The target is a bacterial RelE/StbE-family toxin from a type II toxin-antitoxin system: MREVIITSSFKKDYKRLKRSARYNMDELQKVVEQLSISILPLAQKYRDHSLTGNLNYCRECHIRPDWLFIYRLDENDLVLVRTGSHSDLSNLQNG

The starting binder is an antibody Fv, numbered sequentially along each chain: VH: EVKLVESGGGLVKPGGSLKLSCAASGFTVSKYGMSWIRQTPEKRLEWVATITPDGFFTYYPDSVKGRFTISKDNARNTLYLQMSSLRSGDTALYYCTRLHRKRNDEDVWGQGTTVTVSS VL: DVLMTQTPLSLPVSLGDQASISCRSSQSFNDEFSNNLLEWYLQKPGQSPKLLIYKVSNRYSGVPDRFSGSGSGTDFTLKISRVEAEDLGVYYCFQRQLLPYTFGSGTKLEIK

Structure prediction before any mutation:
Amino acid sequence: MREVIITSSFKKDYKRLKRSARYNMDELQKVVEQLSISILPLAQKYRDHSLTGNLNYCRECHIRPDWLFIYRLDENDLVLVRTGSHSDLSNLQNG
Amino acid sequence: EVKLVESGGGLVKPGGSLKLSCAASGFTVSKYGMSWIRQTPEKRLEWVATITPDGFFTYYPDSVKGRFTISKDNARNTLYLQMSSLRSGDTALYYCTRLHRKRNDEDVWGQGTTVTVSS
Amino acid sequence: DVLMTQTPLSLPVSLGDQASISCRSSQSFNDEFSNNLLEWYLQKPGQSPKLLIYKVSNRYSGVPDRFSGSGSGTDFTLKISRVEAEDLGVYYCFQRQLLPYTFGSGTKLEIK
């Protein structure tokens, strides 16, 4: 089981999405739970994939079609990097 | 020395509430995932709750979900288990734990605190 | 929920014997990146459980080399090559791979 490490950027993103009331944050917690316990592939609906460039070593999945979750993991750690809409995260994917 | 000391157990009637405490020393609770595990009178071990290092996410089995709440107080370096709607099946010795996860991590269990749910 | 079935429930031995304890899971833990978060604990009377083996086969710090773990998929085994008096107690397997985390029912290692 991985230790869940939460970045300051992710905390800001999470609080913003929670305040908007448009997002069911339980859906994100479920994905975090799955990734922390096992390295089994996420279900295909999450469209999980590797990132490149400035986000090398990170992965991205879709909690919903316009709800992205960016994370990094290894054997021991799951690092929560960012979450939000495509618009919220557009500056990060320049690679 | 890494150490965990539980307290707050006792005798409660069904439907009652109780809050368990776990004082940690030798490490900072905010840097580690922590769990409660209980042992029934029949000597079965049951996982009860887990909290992430930052306290951001909590996990429970269905048997206690909605009745139990795990939490941390970083200022007091203490882990808690708030229990409500207690049933006879919750009678157990409750262990506070910091379970091993890396090659050089310690696996740490307290000595436990007893909760007895009886009319 | 993952059911962890231990056999035997009671294992009488003489000191110096080899002992073998089995743990079978109702679901496989293996995947391509498998960590196999299957652990073995020993609980002596009046004590908290003590970790012996983590990730199927790795001995925890300070655990004697007479303890060994093996297995994969659904079948896991703890072996003690020469039982000593300090090894007596109840052994539990424990999986942390799938929520909810679950223990085996225990195997009591005791003198004949």

The site has a hydrophobic patch around target Val4, Ile6, Tyr14, Val32 and Leu80, which faces the second heavy-chain CDR. The light chain meets the target's N-terminal Met1, the stretch from Glu33 to Leu40, and Glu75. All structures and outcomes here come from computation, and none has been measured in the laboratory.

Heavy-chain Phe56Ala is predicted to diminish binding. The phenyl ring rests against target Ile6 and Tyr14, and the variant cannot be placed reliably on the target. A methyl group probably covers too little of this hydrophobic surface.

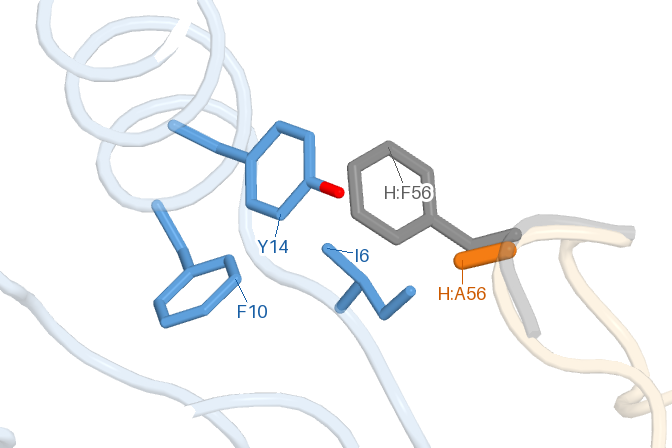
Heavy-chain Phe56Ala overlaid on the earlier pose near target Ile6, Phe10 and Tyr14, with the old side chain gray, the new one orange and target residues blue. Dashes in these pictures mark polar contacts in a single prediction; the text follows the consensus of the predictions, so the two can differ.

For heavy-chain Tyr32Phe/light-chain Leu99Val, the predicted effect is negative. Tyr32 only grazes target Glu3, while Leu99 lies against target Glu33 and Ile37. The swaps remove a hydroxyl and shorten a hydrophobic side chain, but no dependable pose emerges to show which matters.

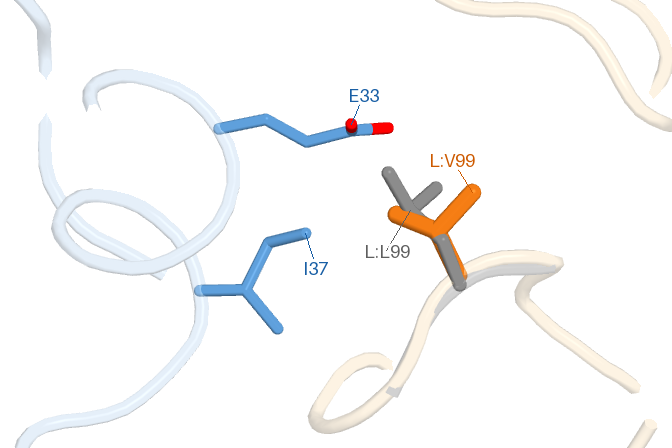
Light-chain Leu99Val overlaid on the earlier pose beside target Glu33 and Ile37.

Light-chain Asp31Glu/Leu99Ala leaves predicted binding about the same. Position 31 loses its contact with target Leu40, and Ala99 hardly reaches target Glu33, though light-chain Tyr101 gains a hydrogen bond to that glutamate. The new bond may offset the lost packing. The starting sequence remains the working design.

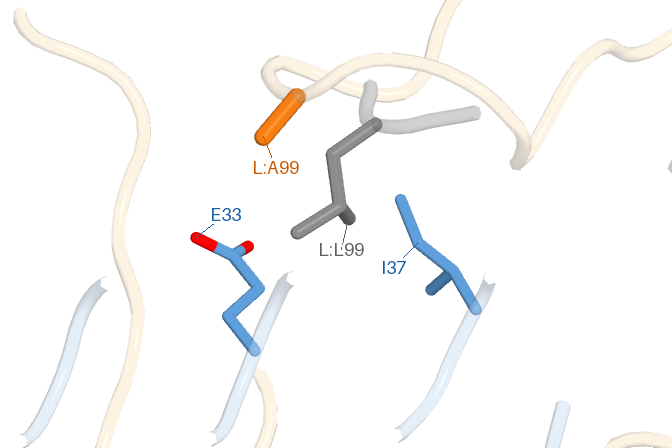
Light-chain Leu99Ala with target Glu33 and Ile37.

Heavy-chain Gly33Asn/light-chain Gln97Ser underperforms in silico. Originally, the Gly33 backbone hydrogen-bonds to target Glu3, and Gln97 brushes target Ile37 and Ser38. The variant's placement is uncertain. A side chain at position 33 could disturb the close backbone approach, although either swap might be responsible.

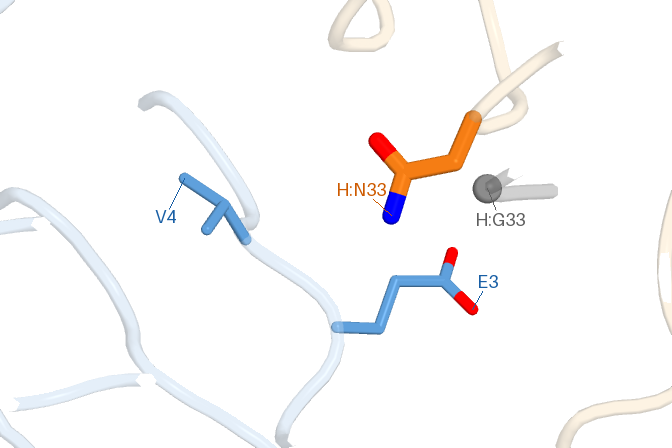
Heavy-chain Gly33Asn beside target Glu3 and Val4.

With heavy-chain Asp54Arg/Thr58Leu, the modelled interaction gets weaker. Asp54 forms a salt bridge with target Lys11, and the Thr58 backbone hydrogen-bonds to target Gln29. Arginine would bring like charges together, a plausible cost, but there is no trustworthy pose and the leucine's share is unknown.

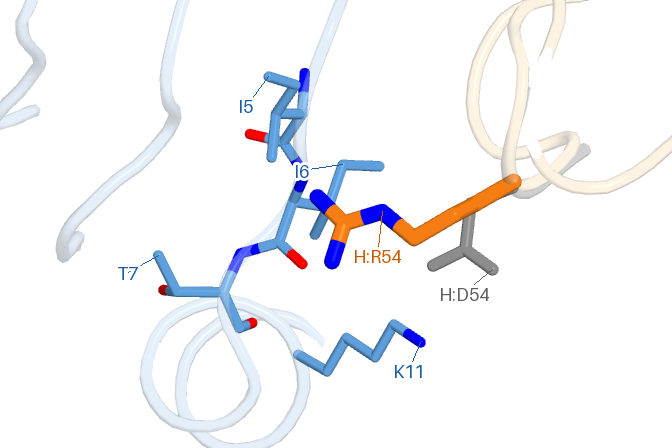
Heavy-chain Asp54Arg overlaid on the earlier pose near target Ile6, Thr7 and Lys11.

On its own, heavy-chain Asp54Gly is expected to hurt. The side chain that pairs with target Lys11 disappears, and the complex is no longer modelled with confidence. Glycine offers no side-chain contact in its place and may also loosen the loop, so charge need not be the explanation.

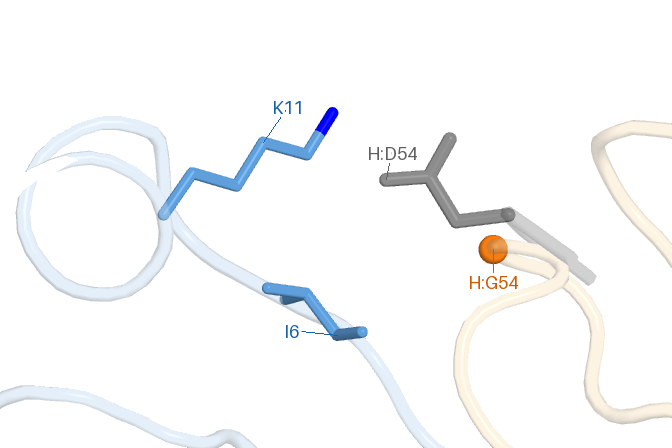
Heavy-chain Asp54Gly overlaid on the earlier pose near target Ile6 and Lys11.

The predicted effect of heavy-chain Tyr32Asn/Tyr59Arg is negative. Two aromatic rings go at once, one skimming target Glu3 and the other resting on target Glu33. Arginine might seem a natural partner for that glutamate, yet the variant settles into no convincing pose, and the two swaps cannot be judged separately.

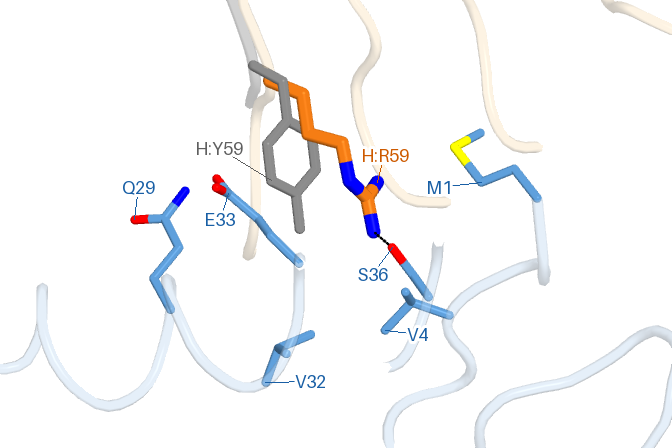
Heavy-chain Tyr59Arg among target Met1, Gln29, Val32 and Glu33.

Light-chain Gln97Thr is predicted to boost binding. The residue itself makes only faint contacts, moving from target Ile37 and Ser38 to Met1 and Ile37. Around it, heavy-chain Arg101 gains a hydrogen bond to the target Met1 backbone, and light-chain Leu99 packs against Met1. Light-chain Lys55 hydrogen-bonds to target Asn76, which heavy-chain Lys102 leaves. The benefit therefore looks indirect. This variant becomes the working design.

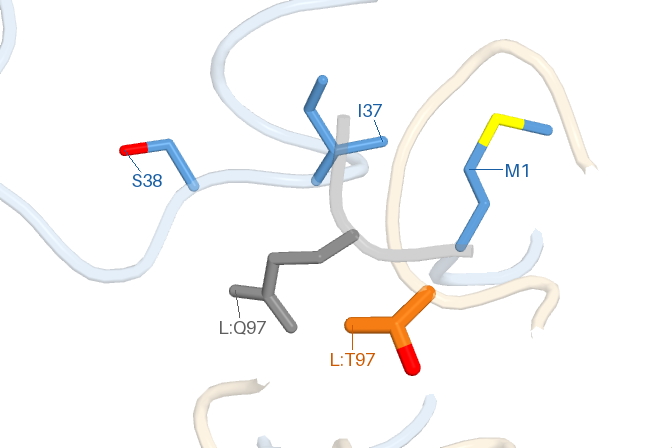
Light-chain Gln97Thr with target Met1, Ile37 and Ser38.

Light-chain Glu32Gln/Thr97Gln outperforms the working design in silico. Glu32 has no lasting target contact, whereas Gln32 lightly meets target Ser38, Leu40 and Leu73. The restored Gln97 now hydrogen-bonds to the target Ile37 backbone, and light-chain Phe33 settles against target Arg2, Leu73 and Asp74.

Both swaps are carried forward. Glu32Gln is now the only difference from the start, so it accounts for the net gain so far. A neutral amide may let this loop approach a partly hydrophobic surface with acidic residues nearby.

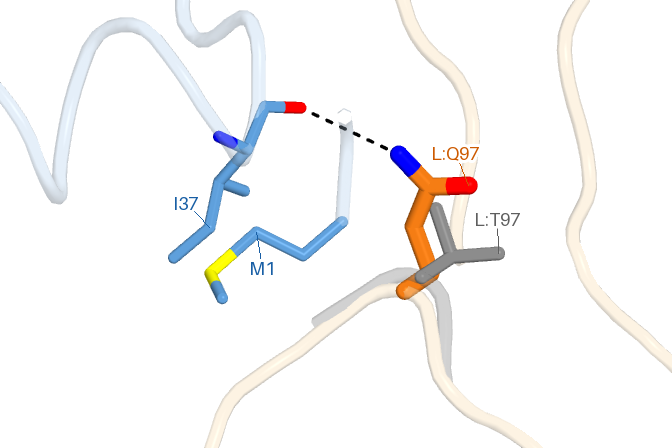
Light-chain Thr97Gln beside target Met1 and Ile37.

Heavy-chain Gly33Arg makes the modelled interaction weaker. The backbone hydrogen bond to target Glu3 gives way to a salt bridge with target Glu33, and the pose shifts. Heavy-chain Pro53, Asp54 and Phe57 lose their respective contacts with target Glu3, Lys11 and Val4, while Phe57 gains target Tyr14 and heavy-chain Tyr59 gains target Gln29. The new ion pair apparently does not repay the disruption of the original fit.

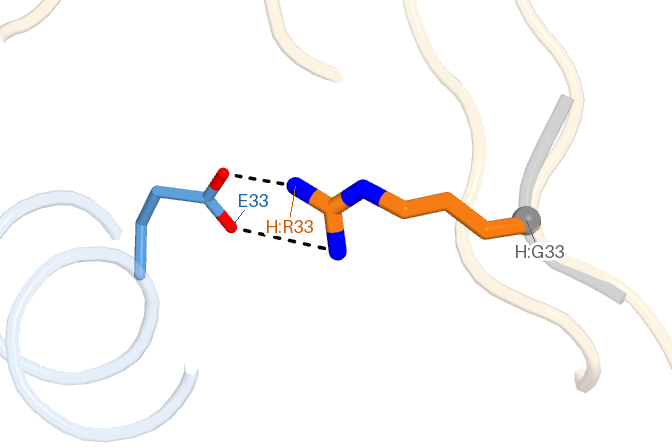
Heavy-chain Gly33Arg and target Glu33, with the earlier binder overlaid on the new pose.

Heavy-chain Asp54Asn/light-chain Phe33Gln is predicted to diminish binding sharply. In the working design, Asp54 simply packs against target Lys11, and Phe33 covers target Arg2, Leu73 and Asp74. The variant has no reliable pose. Losing the ring's broad contact is a reasonable suspect, but the asparagine may contribute too.

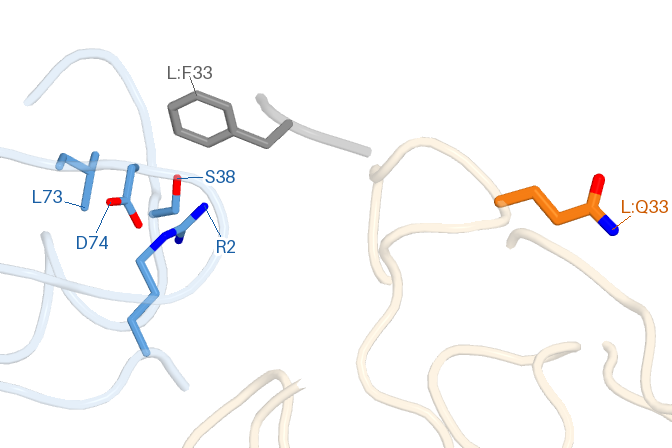
Light-chain Phe33Gln overlaid on the earlier pose near target Arg2, Ser38, Leu73 and Asp74.

Heavy-chain Phe57Tyr performs about equally in silico. The ring keeps target Val4, Gln29 and Val32 but loses Ile6 and Leu80, while heavy-chain Phe56 picks up target Phe10. The hydroxyl seems to redistribute the packing without improving it, and Phe57 stays.

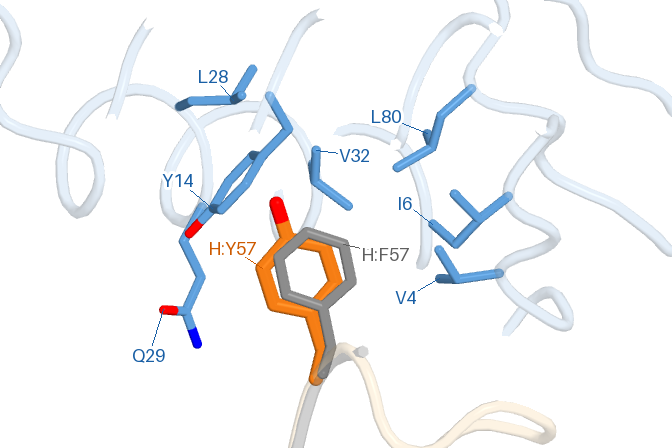
Heavy-chain Phe57Tyr among target Val4, Ile6, Gln29, Val32 and Leu80.

For heavy-chain Asp54Ser/Phe56Leu, the predicted effect is positive. Position 54 moves its contact from target Lys11 to Ile6. Leu56 keeps the phenylalanine's contacts with target Ile6 and Tyr14 but gives up Lys11, and light-chain Phe33 loses target Asp74. The smaller pair may sit more snugly around Ile6, though neither swap can be credited alone. Both enter the working design, which suggests that it needs neither an acid at 54 nor an aromatic ring at 56.

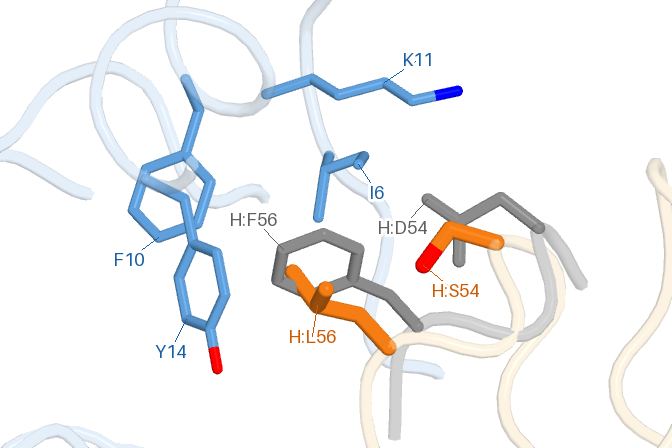
Heavy-chain Asp54Ser/Phe56Leu with target Ile6, Phe10, Lys11 and Tyr14.

Light-chain Asn30Gln has no appreciable predicted effect. Both amides only graze target Ile39, so the extra methylene seems to have little to act on. The working design keeps Asn30.

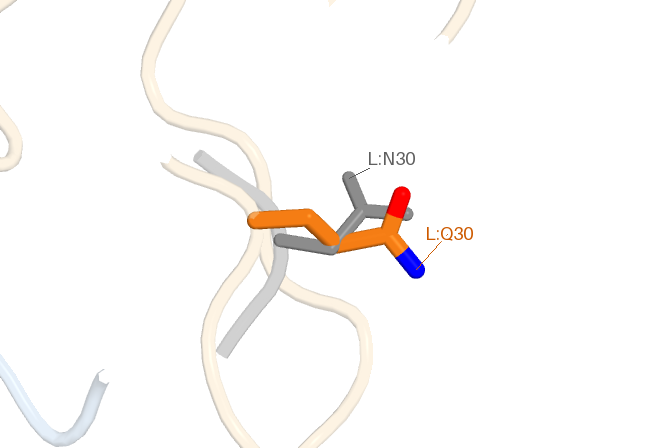
Light-chain Asn30Gln, with no target residue near enough to be drawn.

Heavy-chain Ser54Trp is expected to hurt. Tryptophan retains target Ile6 and adds Lys11. Nearby, heavy-chain Leu56 gains target Phe10, and heavy-chain Phe57 gains target Tyr14 and Leu28. However, Phe57 leaves target Val4 and heavy-chain Pro53 leaves target Glu3. Gly33Arg loses these same two contacts, hinting that bulk draws the loop away from the target's first strand. Ser54 stays.

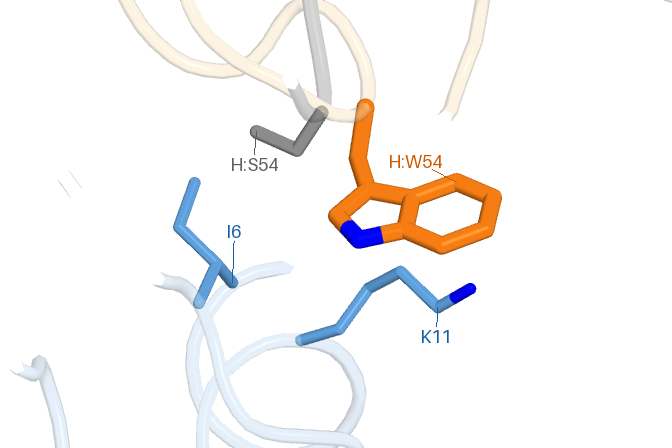
Heavy-chain Ser54Trp beside target Ile6 and Lys11.

Under heavy-chain Gly33Ser/light-chain Gln97Thr, the modelled interaction gets weaker. Ser33 hydrogen-bonds to target Glu3 in place of the glycine backbone. Position 97 trades its bond to the target Ile37 backbone for a backbone-to-backbone bond with Met1. Light-chain Phe33 gains target Asp74 and Glu75, but light-chain Gln32 loses its backbone bond with target Ser38, and light-chain Leu37 leaves Met1. Threonine's earlier predicted benefit may depend on its surroundings, or Ser33 may outweigh it. Neither swap is kept.

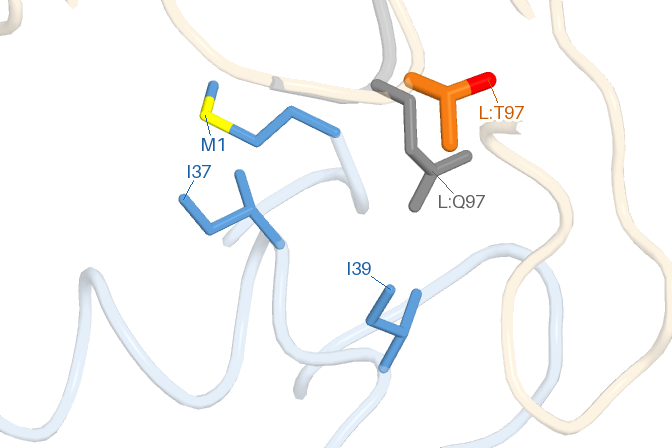
Light-chain Gln97Thr with target Met1, Ile37 and Ile39.

The best design overall carries heavy-chain Asp54Ser/Phe56Leu and light-chain Glu32Gln. It far outperforms the start in silico, and its interface is modelled with confidence: VH: EVKLVESGGGLVKPGGSLKLSCAASGFTVSKYGMSWIRQTPEKRLEWVATITPSGLFTYYPDSVKGRFTISKDNARNTLYLQMSSLRSGDTALYYCTRLHRKRNDEDVWGQGTTVTVSS VL: DVLMTQTPLSLPVSLGDQASISCRSSQSFNDQFSNNLLEWYLQKPGQSPKLLIYKVSNRYSGVPDRFSGSGSGTDFTLKISRVEAEDLGVYYCFQRQLLPYTFGSGTKLEIK

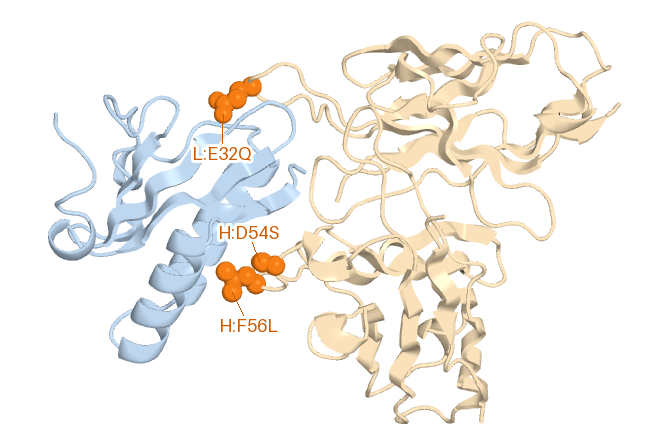
The final complex, with the target pale blue, the binder pale orange and side chains that differ from the start as orange spheres.

On the heavy-chain side, the predictions favor a close fit to the target's first strand and hydrophobic patch. Glycine is preferred at 33, where its backbone bonds to target Glu3, which Pro53 and Arg101 also contact. Small, polar Ser54 pairs well with hydrophobic Leu56 over target Ile6 and Tyr14. An aromatic ring suits position 57, with phenylalanine covering target Val4, Gln29, Val32 and Leu80, and Tyr59 lies against target Met1 and Glu33.

On the light-chain side, they favor neutral Gln32, hydrogen-bonded to target Ser38, beside aromatic Phe33 on target Arg2 and Leu73. Gln97 bonds to the target Ile37 backbone, while Leu37, Leu99 and Tyr101 surround target Met1. Asp31 and Lys55 complement the charges of target Arg2 and Glu75, although their individual worth is untested.

The predictions argue against replacing heavy-chain Gly33, putting glycine or a bulky residue at heavy-chain 54, or trimming heavy-chain 56 to alanine. With less certainty, they also discourage a polar replacement for light-chain Phe33. An added salt bridge or larger side chain is not expected to help when it costs the contacts with target Glu3 and Val4.